# Fitting a minibinder to a peptidyl-prolyl cis-trans isomerase

This site on a peptidyl-prolyl cis-trans isomerase mixes aromatic and aliphatic surfaces with arginines and polar loops. A binder has to cover the greasy patches while giving new partners to the polar groups it shields from water. Nothing here rests on experiment: structures and binding outcomes alike are predictions.

Target sequence: MKKTLILVALIASILTSHAAPPAKYVRIITPKGECLLKLYDETPLHRDNFTKLVREGYFKDLLFHRVIQHFMIQGGDPNSRYAAEKQRLGEGGPEYTIPAEFNDSLFHKKGAIGAARDNNPAKASSGSQFYLVQGRTFTDSGLDSLEQLRLGGRKIPPYQREVYKTLGGTPHLDQSYTVFGELVSGIAVVDSIAAVQTDRYDRPLQDQRMDMVMLTRREAINFEREQAGLPPHNGIFTKFFDLFKPKY

Starting minibinder, 92 residues: MLEIEALIIVDNGIVFVRVTLKAEDGSLYFAYGIYDPETLTVYILDNPGSFNIIVFDEDGEEVYFDDIPGIDISEDELIDELERQAEEEVSK

Co-folded model of the target and the binder:
């Protein structure tokens, strides 16, 4: 009886772990290849706004209009869709801002997506302008210097320091700009775009246009199952598990 | 009469530039950058969404560089001076 209850509880635990809705994923299509972006549920305002804009086709044919090697690639200015050669960009976006969604566990590792913003006391985000982090790797002494000189004595958590020392990123943006997702594939595309020739305002000399497409719910489920080593959702056993999922 | 001090810190191939700006009224402002010795350029690390330089006051609040009291140089002139100081120090 106790062994049967433990087995049933274990099966129920496994089934309930697959009952939650998948994360929201975005395919970002560029001249240098495709990225797959995961939007964080911890930043629901930024997630929901970005999802809305992708579904509306807001990002179609926009430029990565500001690109800085070893830092980031930035886009989402709607003025870039029909921009003239050498037109200055970076001022556009919807008339609304998104309240900051700072989270101590979300940080500017390489491949993170952050929301651009102008100076404002609340550090509220642009409704549309975003950047993908390239960054660089750090040493412990470099991070110690950054903590003392730039972060006002704020200490970077040890596990984040390990990421900044290996994968890299832009730690100076942490807790100042909202991080609302991460690339789960295609990080090398960021490197390829970051390396293009730019003008004095960091605009690529050859336009780097984007498009974005949401993954369907089915595609997102299958991606997450693949990452967990599970069979695709369309199998007989997958149909069995679907009987126990809560409806969303 | 803005005073510009760049502290250069070389760390494993990265050249950090700590910027201290002293306005005529004695107030202090801070910025942080990276000097690239291959291109002889300074990048201020604070501007992913704006082409205007943002600095920090003594309370850590963001201020546009152009709003520093008594400002008498442009953003381009600031960057040129930081590049000059960084190049001079790295050459030692």
């Amino acid at each position: 009886m106790k062994k049967t209850l433990i087995l049933v509880a274990l099966i129920a635990s496994i089934l309930t772990s697959h009952a939650a809705p998948p994360a929201k994923y975005v395919r970002i299509i560029t001249p240098k290849g495709e990225c797959l972006l995961k939007l964080y549920d911890e930043t629901p305002l930024h997630r929901d706004n970005f999802t809305k804009l992708v579904r509306e086709g807001y990002f179609k044919d926009l430029l990565f209009h500001r690109v800085i090697q070893h830092f980031m690639i930035q886009g989402g200015d709607p003025n870039s869709r029909y921009a003239a050669e050498k037109q200055r960009l970076g001022e556009g976006g919807p008339e609304y801002t998104i309240p900051a969604e700072f989270n101590d566990s979300l940080f500017h590792k390489k491949g993170a997506i952050g929301a651009a913003r102008d100076n404002n006391p609340a550090k509220a985000s642009s409704g549309s302008q975003f950047y993908l982090v390239q960054g660089r790797t750090f040493t412990d002494s470099g991070l110690d210097s950054l903590e003392q000189l730039r972060l006002g004595g704020r200490k970077i958590p040890p596990y984040q320091r390990e990421v900044y020392k290996t994968l890299g990123g832009t730690p100076h943006l942490d807790q100042s700009y909202t991080v609302f997702g991460e690339l789960v594939s295609g990080i090398a595309v960021v490197d390829s775009i970051a390396a293009v020739q730019t003008d004095r305002y960091d605009r690529p000399l050859q336009d780097q246009r984007m498009d974005m497409v949401m993954l369907t719910r089915r595609e997102a489920i299958n991606f997450e199952r693949e990452q967990a080593g599970l069979p695709p959702h369309n199998g007989i056993f997958t149909k069995f598990f679907d009987l126990f999922k809560p409806k969303y | 009469m803005l005073e510009i001090e760049a502290l250069i810190i070389v760390d494993n191939g990265i050249v950090f530039v700590r910027v201290t700006l002293k306005a005529e009224d004695g107030s202090l402002y801070f910025a942080y950058g990276i000097y690239d010795p291959e291109t002889l350029t300074v990048y201020i690390l604070d501007n992913p969404g704006s082409f205007n330089i943002i600095v920090f006051d003594e309370d850590g609040e963001e201020v546009y560089f152009d709003d520093i009291p008594g400002i008498d140089i442009s953003e381009d002139e600031l960057i040129d001076e930081l590049e000059r100081q960084a190049e001079e120090e790295v050459s030692k």

Each step is compared with the template, the best design so far, and its mutations carry forward only where stated.

## The central loop and flanking strands

Step 1 is F16L+Y64V. Binder F16 rests on target F138, and binder Y64 lies against target N119, hydrogen bonding to its backbone. Computed against the template, the pair is about flat for binding. L16 has no lasting contact and V64 only grazes N119, suggesting that neither ring is essential.

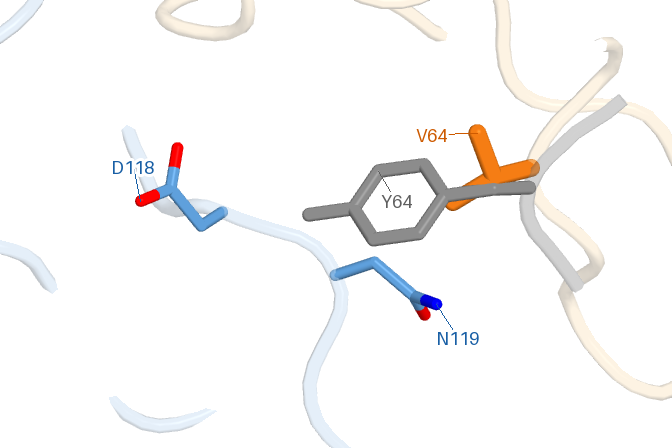
Y64V beside target D118 and N119, with the old side chain gray, the new one orange and target residues blue. Only one of the repeated predictions is pictured each time, with dashes for its possible hydrogen bonds; a bond that most other predictions lack is treated as absent in the text.

Step 2, D46I, replaces a loop aspartate that forms a salt bridge with target R150 and a backbone hydrogen bond to target Y177. Once it is in the sequence, predicted affinity is far lower. No reliable pose emerges, but losing the charge partner of R150 is a plausible cause.

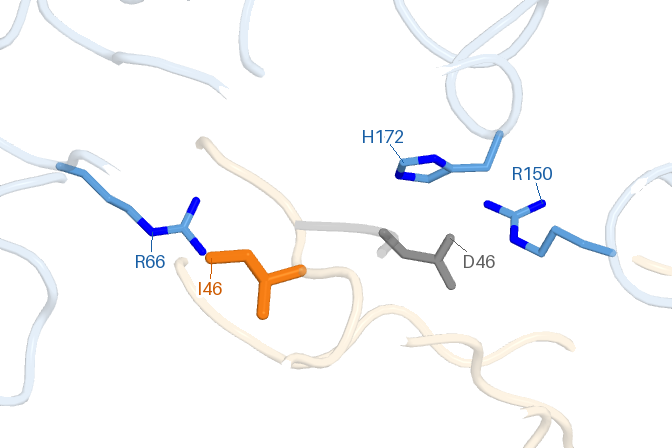
D46I laid onto the template's pose, with target R66, R150 and H172.

Step 3 is P48Q. Binder P48 sits among target F71, Y131, L173 and Y177, its backbone hydrogen bonded to target Q74. The predicted binding call is a large loss. The variant cannot be placed with confidence; a flexible, polar glutamine probably suits this hydrophobic pocket poorly.

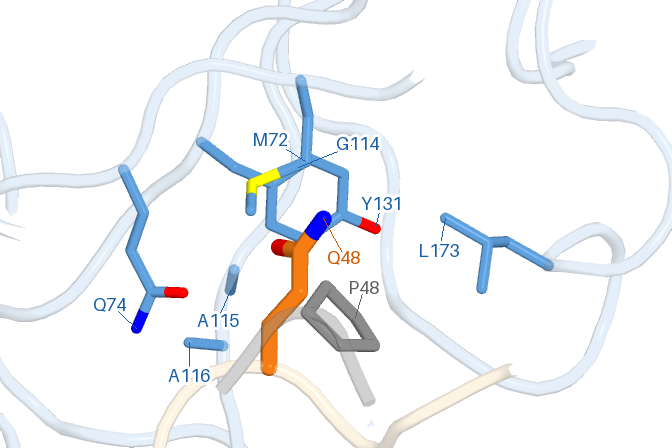
P48Q laid onto the template's pose, with target Q74, Y131 and L173.

Step 4, I9M, changes a first-strand residue that touches target L149. The mutation is modelled as roughly binding-neutral. Methionine reaches the same leucine, so one hydrophobic side chain seems to stand in for the other.

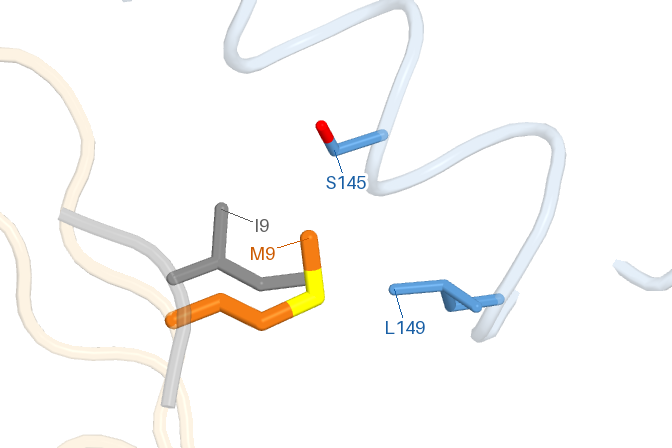
I9M beside target S145 and L149.

Step 5, P48R, takes the binder's proline out of the pocket lined by target F71, Y131, L173 and Y177. Predicted binding worsens sharply. Again there is no dependable pose. Arginine and glutamine both lack proline's compact ring and backbone restraint, which may explain their shared result.

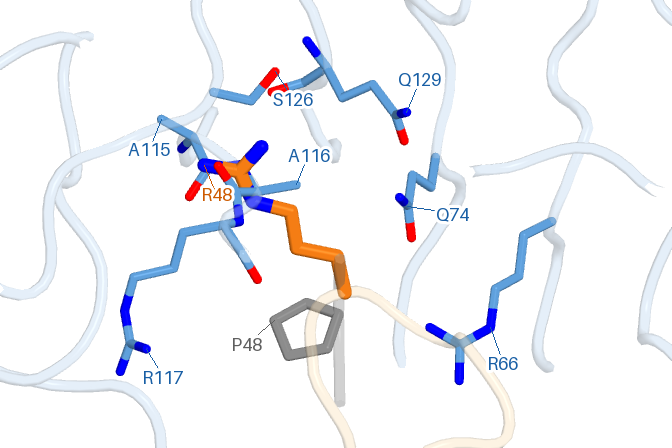
P48R laid onto the template's pose, with target R66, Q74, R117 and Q129.

Step 6, D46L, puts leucine in place of the carboxylate paired with target R150. Expected affinity afterward is reduced. The bound arrangement is uncertain, leaving unexplained why leucine costs less than isoleucine, but neither can form the salt bridge.

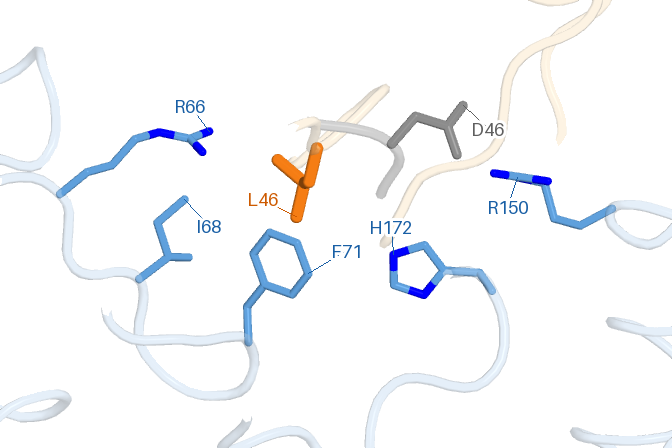
D46L laid onto the template's pose, with target R66, F71, R150 and H172.

Step 7 is N47W, at a loop residue whose backbone hydrogen bonds to target R66. Against the template, computed binding is about level. Tryptophan merely brushes target R66, R117 and Y177, so its extra surface apparently goes unused.

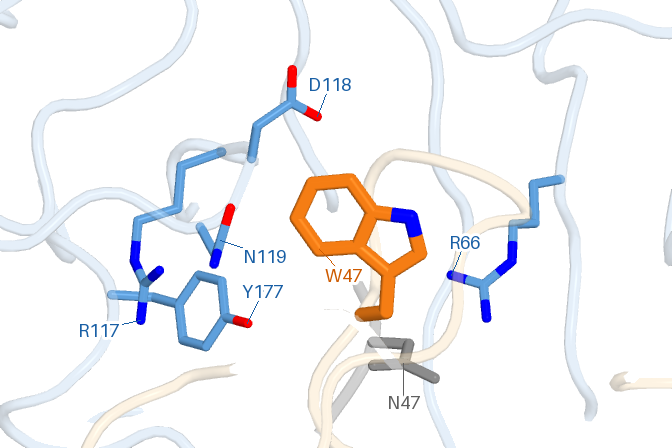
N47W near target R66, R117 and Y177.

Step 8 is D46R+S50D. Binder D46 pairs with target R150, while binder S50 skims target R66, R117 and D118. With both mutations in, predicted affinity is much lower. No trustworthy pose results. Repulsion between the new arginine and R150 is plausible, though the share due to S50D is unknown.

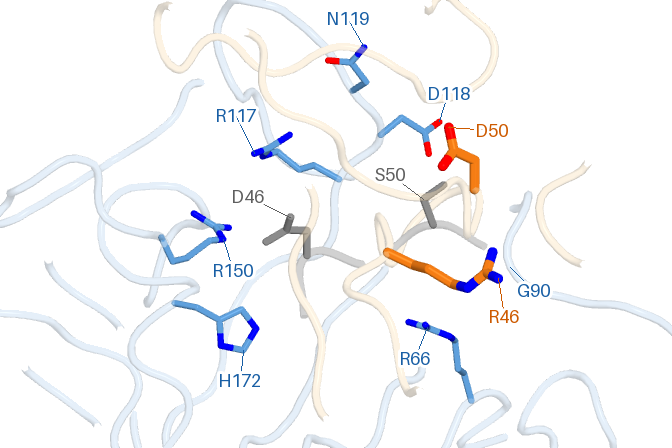
D46R+S50D laid onto the template's pose, with target R66, R117, D118 and R150.

## The sheet face and neighboring loop

Step 9, Y43H, alters a fourth-strand tyrosine lying against target I68. The computed call is a large gain, and this variant becomes the template. Histidine keeps the I68 contact and adds a hydrogen bond to target D202, probably because the smaller ring places a nitrogen within reach of the carboxylate. Changes elsewhere may contribute: binder D11 engages target T139 more closely and binder I14 meets target H70, although binder Y32 leaves target L149.

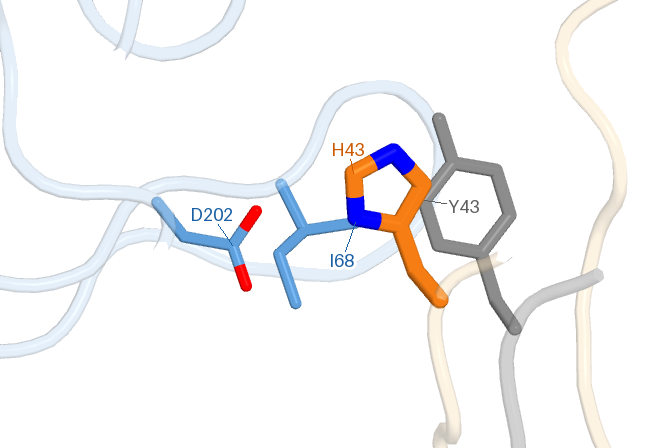
Y43H with target I68 and D202.

Step 10 is G49S+Y64H. Binder G49 lightly contacts a region including target Q74, A116 and R117, and binder Y64 leans on target N119. The pair is a large predicted loss for binding. The S49 backbone hydrogen bonds to Q74, and H64 to N119, but binder D46 trades target R150 for R66. Binder F16 and Y32 also lose target F138 and L146, respectively. A side chain at position 49 may displace the loop, though neither mutation is tested alone.

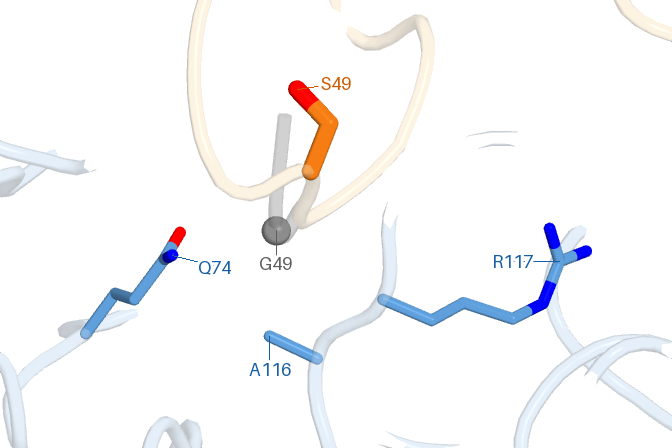
G49S beside target Q74, A116 and R117.

Step 11, R18F, replaces a second-strand arginine resting on target L149. Modelled binding holds about steady, and the template stays. Phenylalanine covers target L146 as well as L149, a reasonable hydrophobic match. Losses elsewhere may offset it, as binder I34 leaves target H70 and binder D76 loses its hydrogen bond to target Y201.

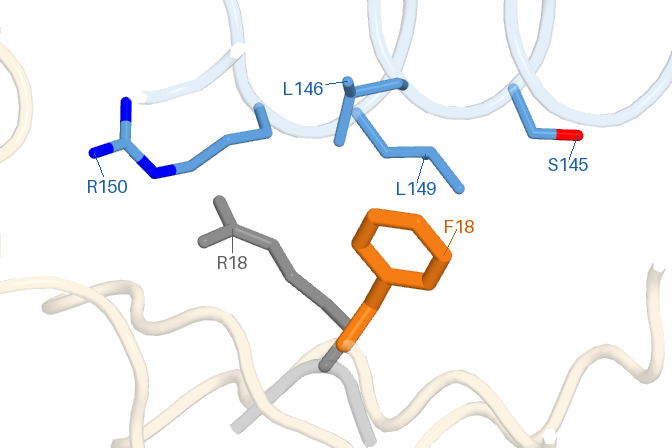
R18F with target S145, L146, L149 and R150.

Step 12, Y32D, removes a third-strand ring that lies against target L146, R150 and H172. Predicted affinity after this mutation is reduced. Aspartate forms a salt bridge with R150, but the ring's packing goes, and binder D11 loses its hold on target T139. An added charge pair seems a poor exchange for that coverage.

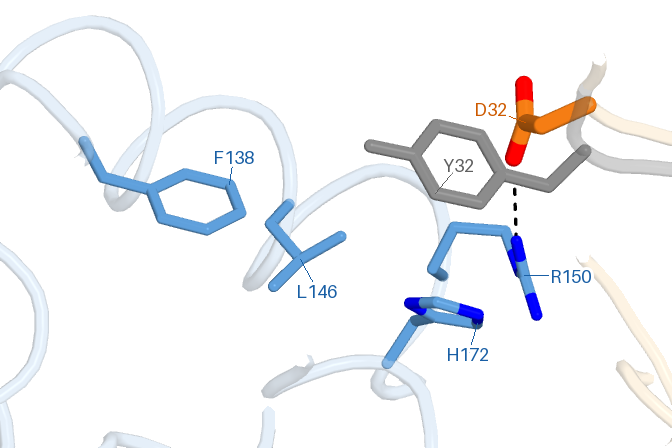
Y32D among target F138, L146, R150 and H172.

Step 13 is D11Q+R18T. Binder D11 hydrogen bonds to target R136 and T139 and sits against G142, while binder R18 touches target L149. Computed against the template, the result is negative for binding. Q11 scarcely reaches R136 and T139, T18 has no stable contact, and binder N12 loses its hydrogen bonds to target T137. Either the disrupted polar network or the uncovered leucine could be responsible.

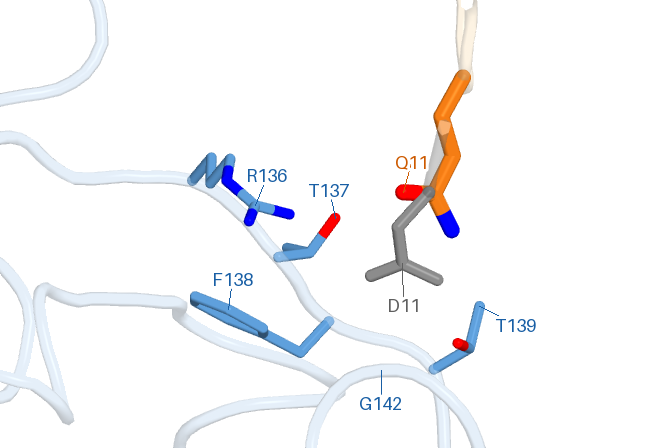
D11Q near target R136, T137, T139 and G142.

Step 14, I54S, shortens a fifth-strand side chain that presses against target N119. With serine in place, affinity is expected to be lower. S54 hydrogen bonds to N119, while binder D11 loses contacts with target T139 and G142. A hydrogen bond that competes with water may be worth less here than isoleucine's packing.

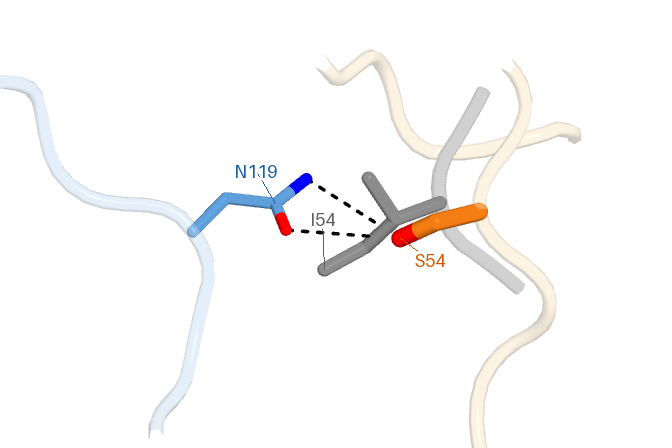
I54S beside target N119.

Step 15 is F16D+R18F. Binder F16 lies against target R136 and F138, and binder R18 against target L149. The predicted call is a gain, and both mutations join the template. D16 forms a salt bridge with R136, F18 spreads over target S145, L146 and L149, and binder Y32 gains a hydrogen bond to R136. Since R18F alone is about neutral, the new salt bridge likely matters, either by itself or together with the phenylalanine's packing.

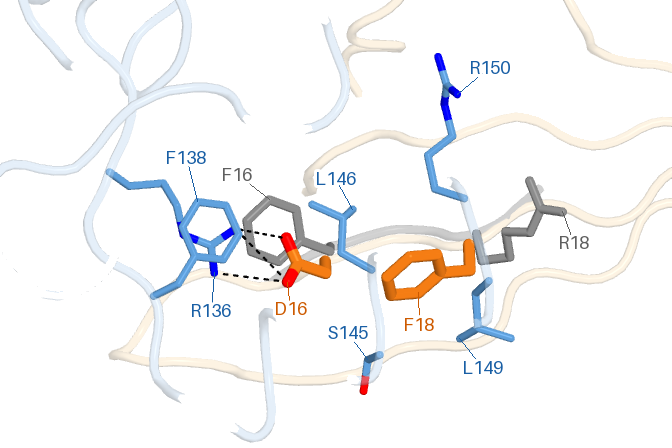
F16D+R18F with target R136, F138, S145, L146 and L149.

## The rim of the interface

Step 16 is I14Y+F51W. Binder I14 contacts target H70 and R136, and binder F51 contacts target R88 and E91. The pair is computed to be essentially binding-neutral and is not kept. Y14 has the same partners, while W51 retains R88 and hydrogen bonds to the backbone of target L89. Binder D11 and Y32 lose hydrogen bonds to R136, perhaps cancelling any benefit.

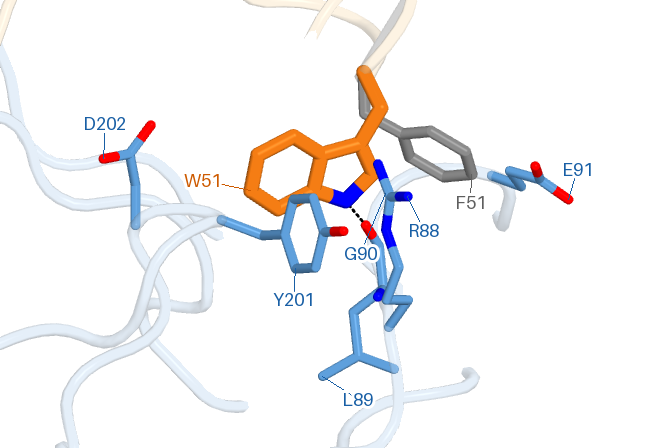
F51W near target R88, L89 and E91.

Step 17, T41R, lengthens a fourth-strand residue that has no persistent target contact. Predicted binding holds, leaving the template as it is. Arginine hydrogen bonds to target T198 and the backbone of D199 and R200, and forms a salt bridge with target D202. These contacts do not explain the flat result; ordering and desolvating a long side chain may cost what they return.

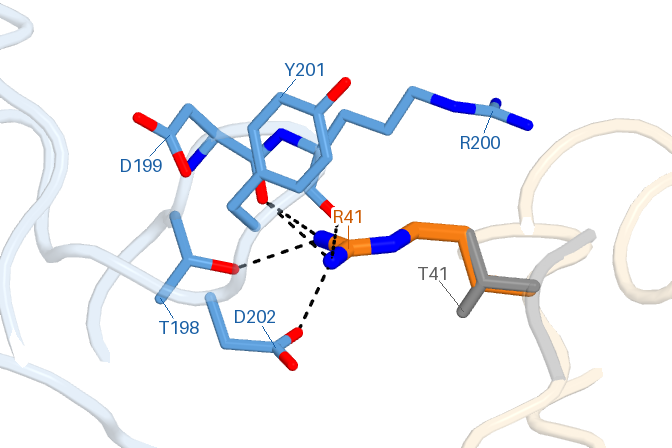
T41R with target T198, D199, R200 and D202.

Step 18 is T41R+F51L, changing the unengaged threonine and the binder ring that rests on target R88 and E91. Modelled affinity afterward is about unchanged, and neither mutation is kept. R41 hydrogen bonds to target T198 and the D199 backbone, and L51 settles against target L89 and E91. Position 51 appears to accept several bulky hydrophobic shapes.

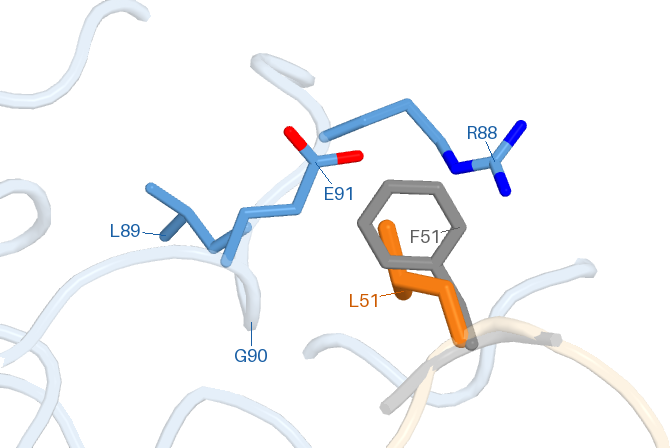
F51L beside target R88, L89, G90 and E91.

## What the target wants

The best design is Y43H+F16D+R18F, predicted to bind far better than the start.

Final sequence: MLEIEALIIVDNGIVDVFVTLKAEDGSLYFAYGIYDPETLTVHILDNPGSFNIIVFDEDGEEVYFDDIPGIDISEDELIDELERQAEEEVSK

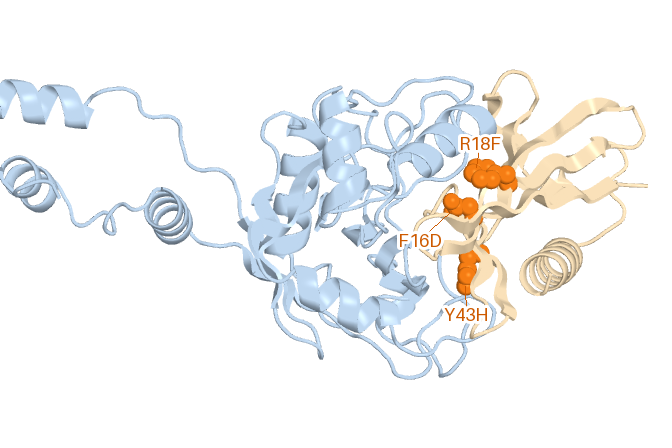
The whole final complex, with the target pale blue, the binder pale orange and the side chains changed by Y43H+F16D+R18F as orange spheres.

In the binder's central loop, the predictions favor proline at 48 for the pocket at target Y131 and Y177, and aspartate at 46 opposite target R150. Long polar residues at 48 and hydrophobic or positive ones at 46 are disfavored. Glycine is the cautious choice at 49, although the evidence comes from a paired mutation.

On the sheet, they favor histidine at 43, touching target I68 and hydrogen bonding to D202. They also favor an acid at 16 for target R136, combined with phenylalanine at 18 over the leucines of the target helix. Binder Y32 and I54 are worth keeping for their packing, and probably D11 for its hydrogen bonds around target T139.

Binder positions 9, 14, 41, 47 and 51 tolerate the substitutions tried, with no clear predicted benefit. The trade to avoid is a well-packed side chain for a small polar one merely because it adds an interaction: at 32 and 54 the new salt bridge or hydrogen bond forms, yet predicted binding falls.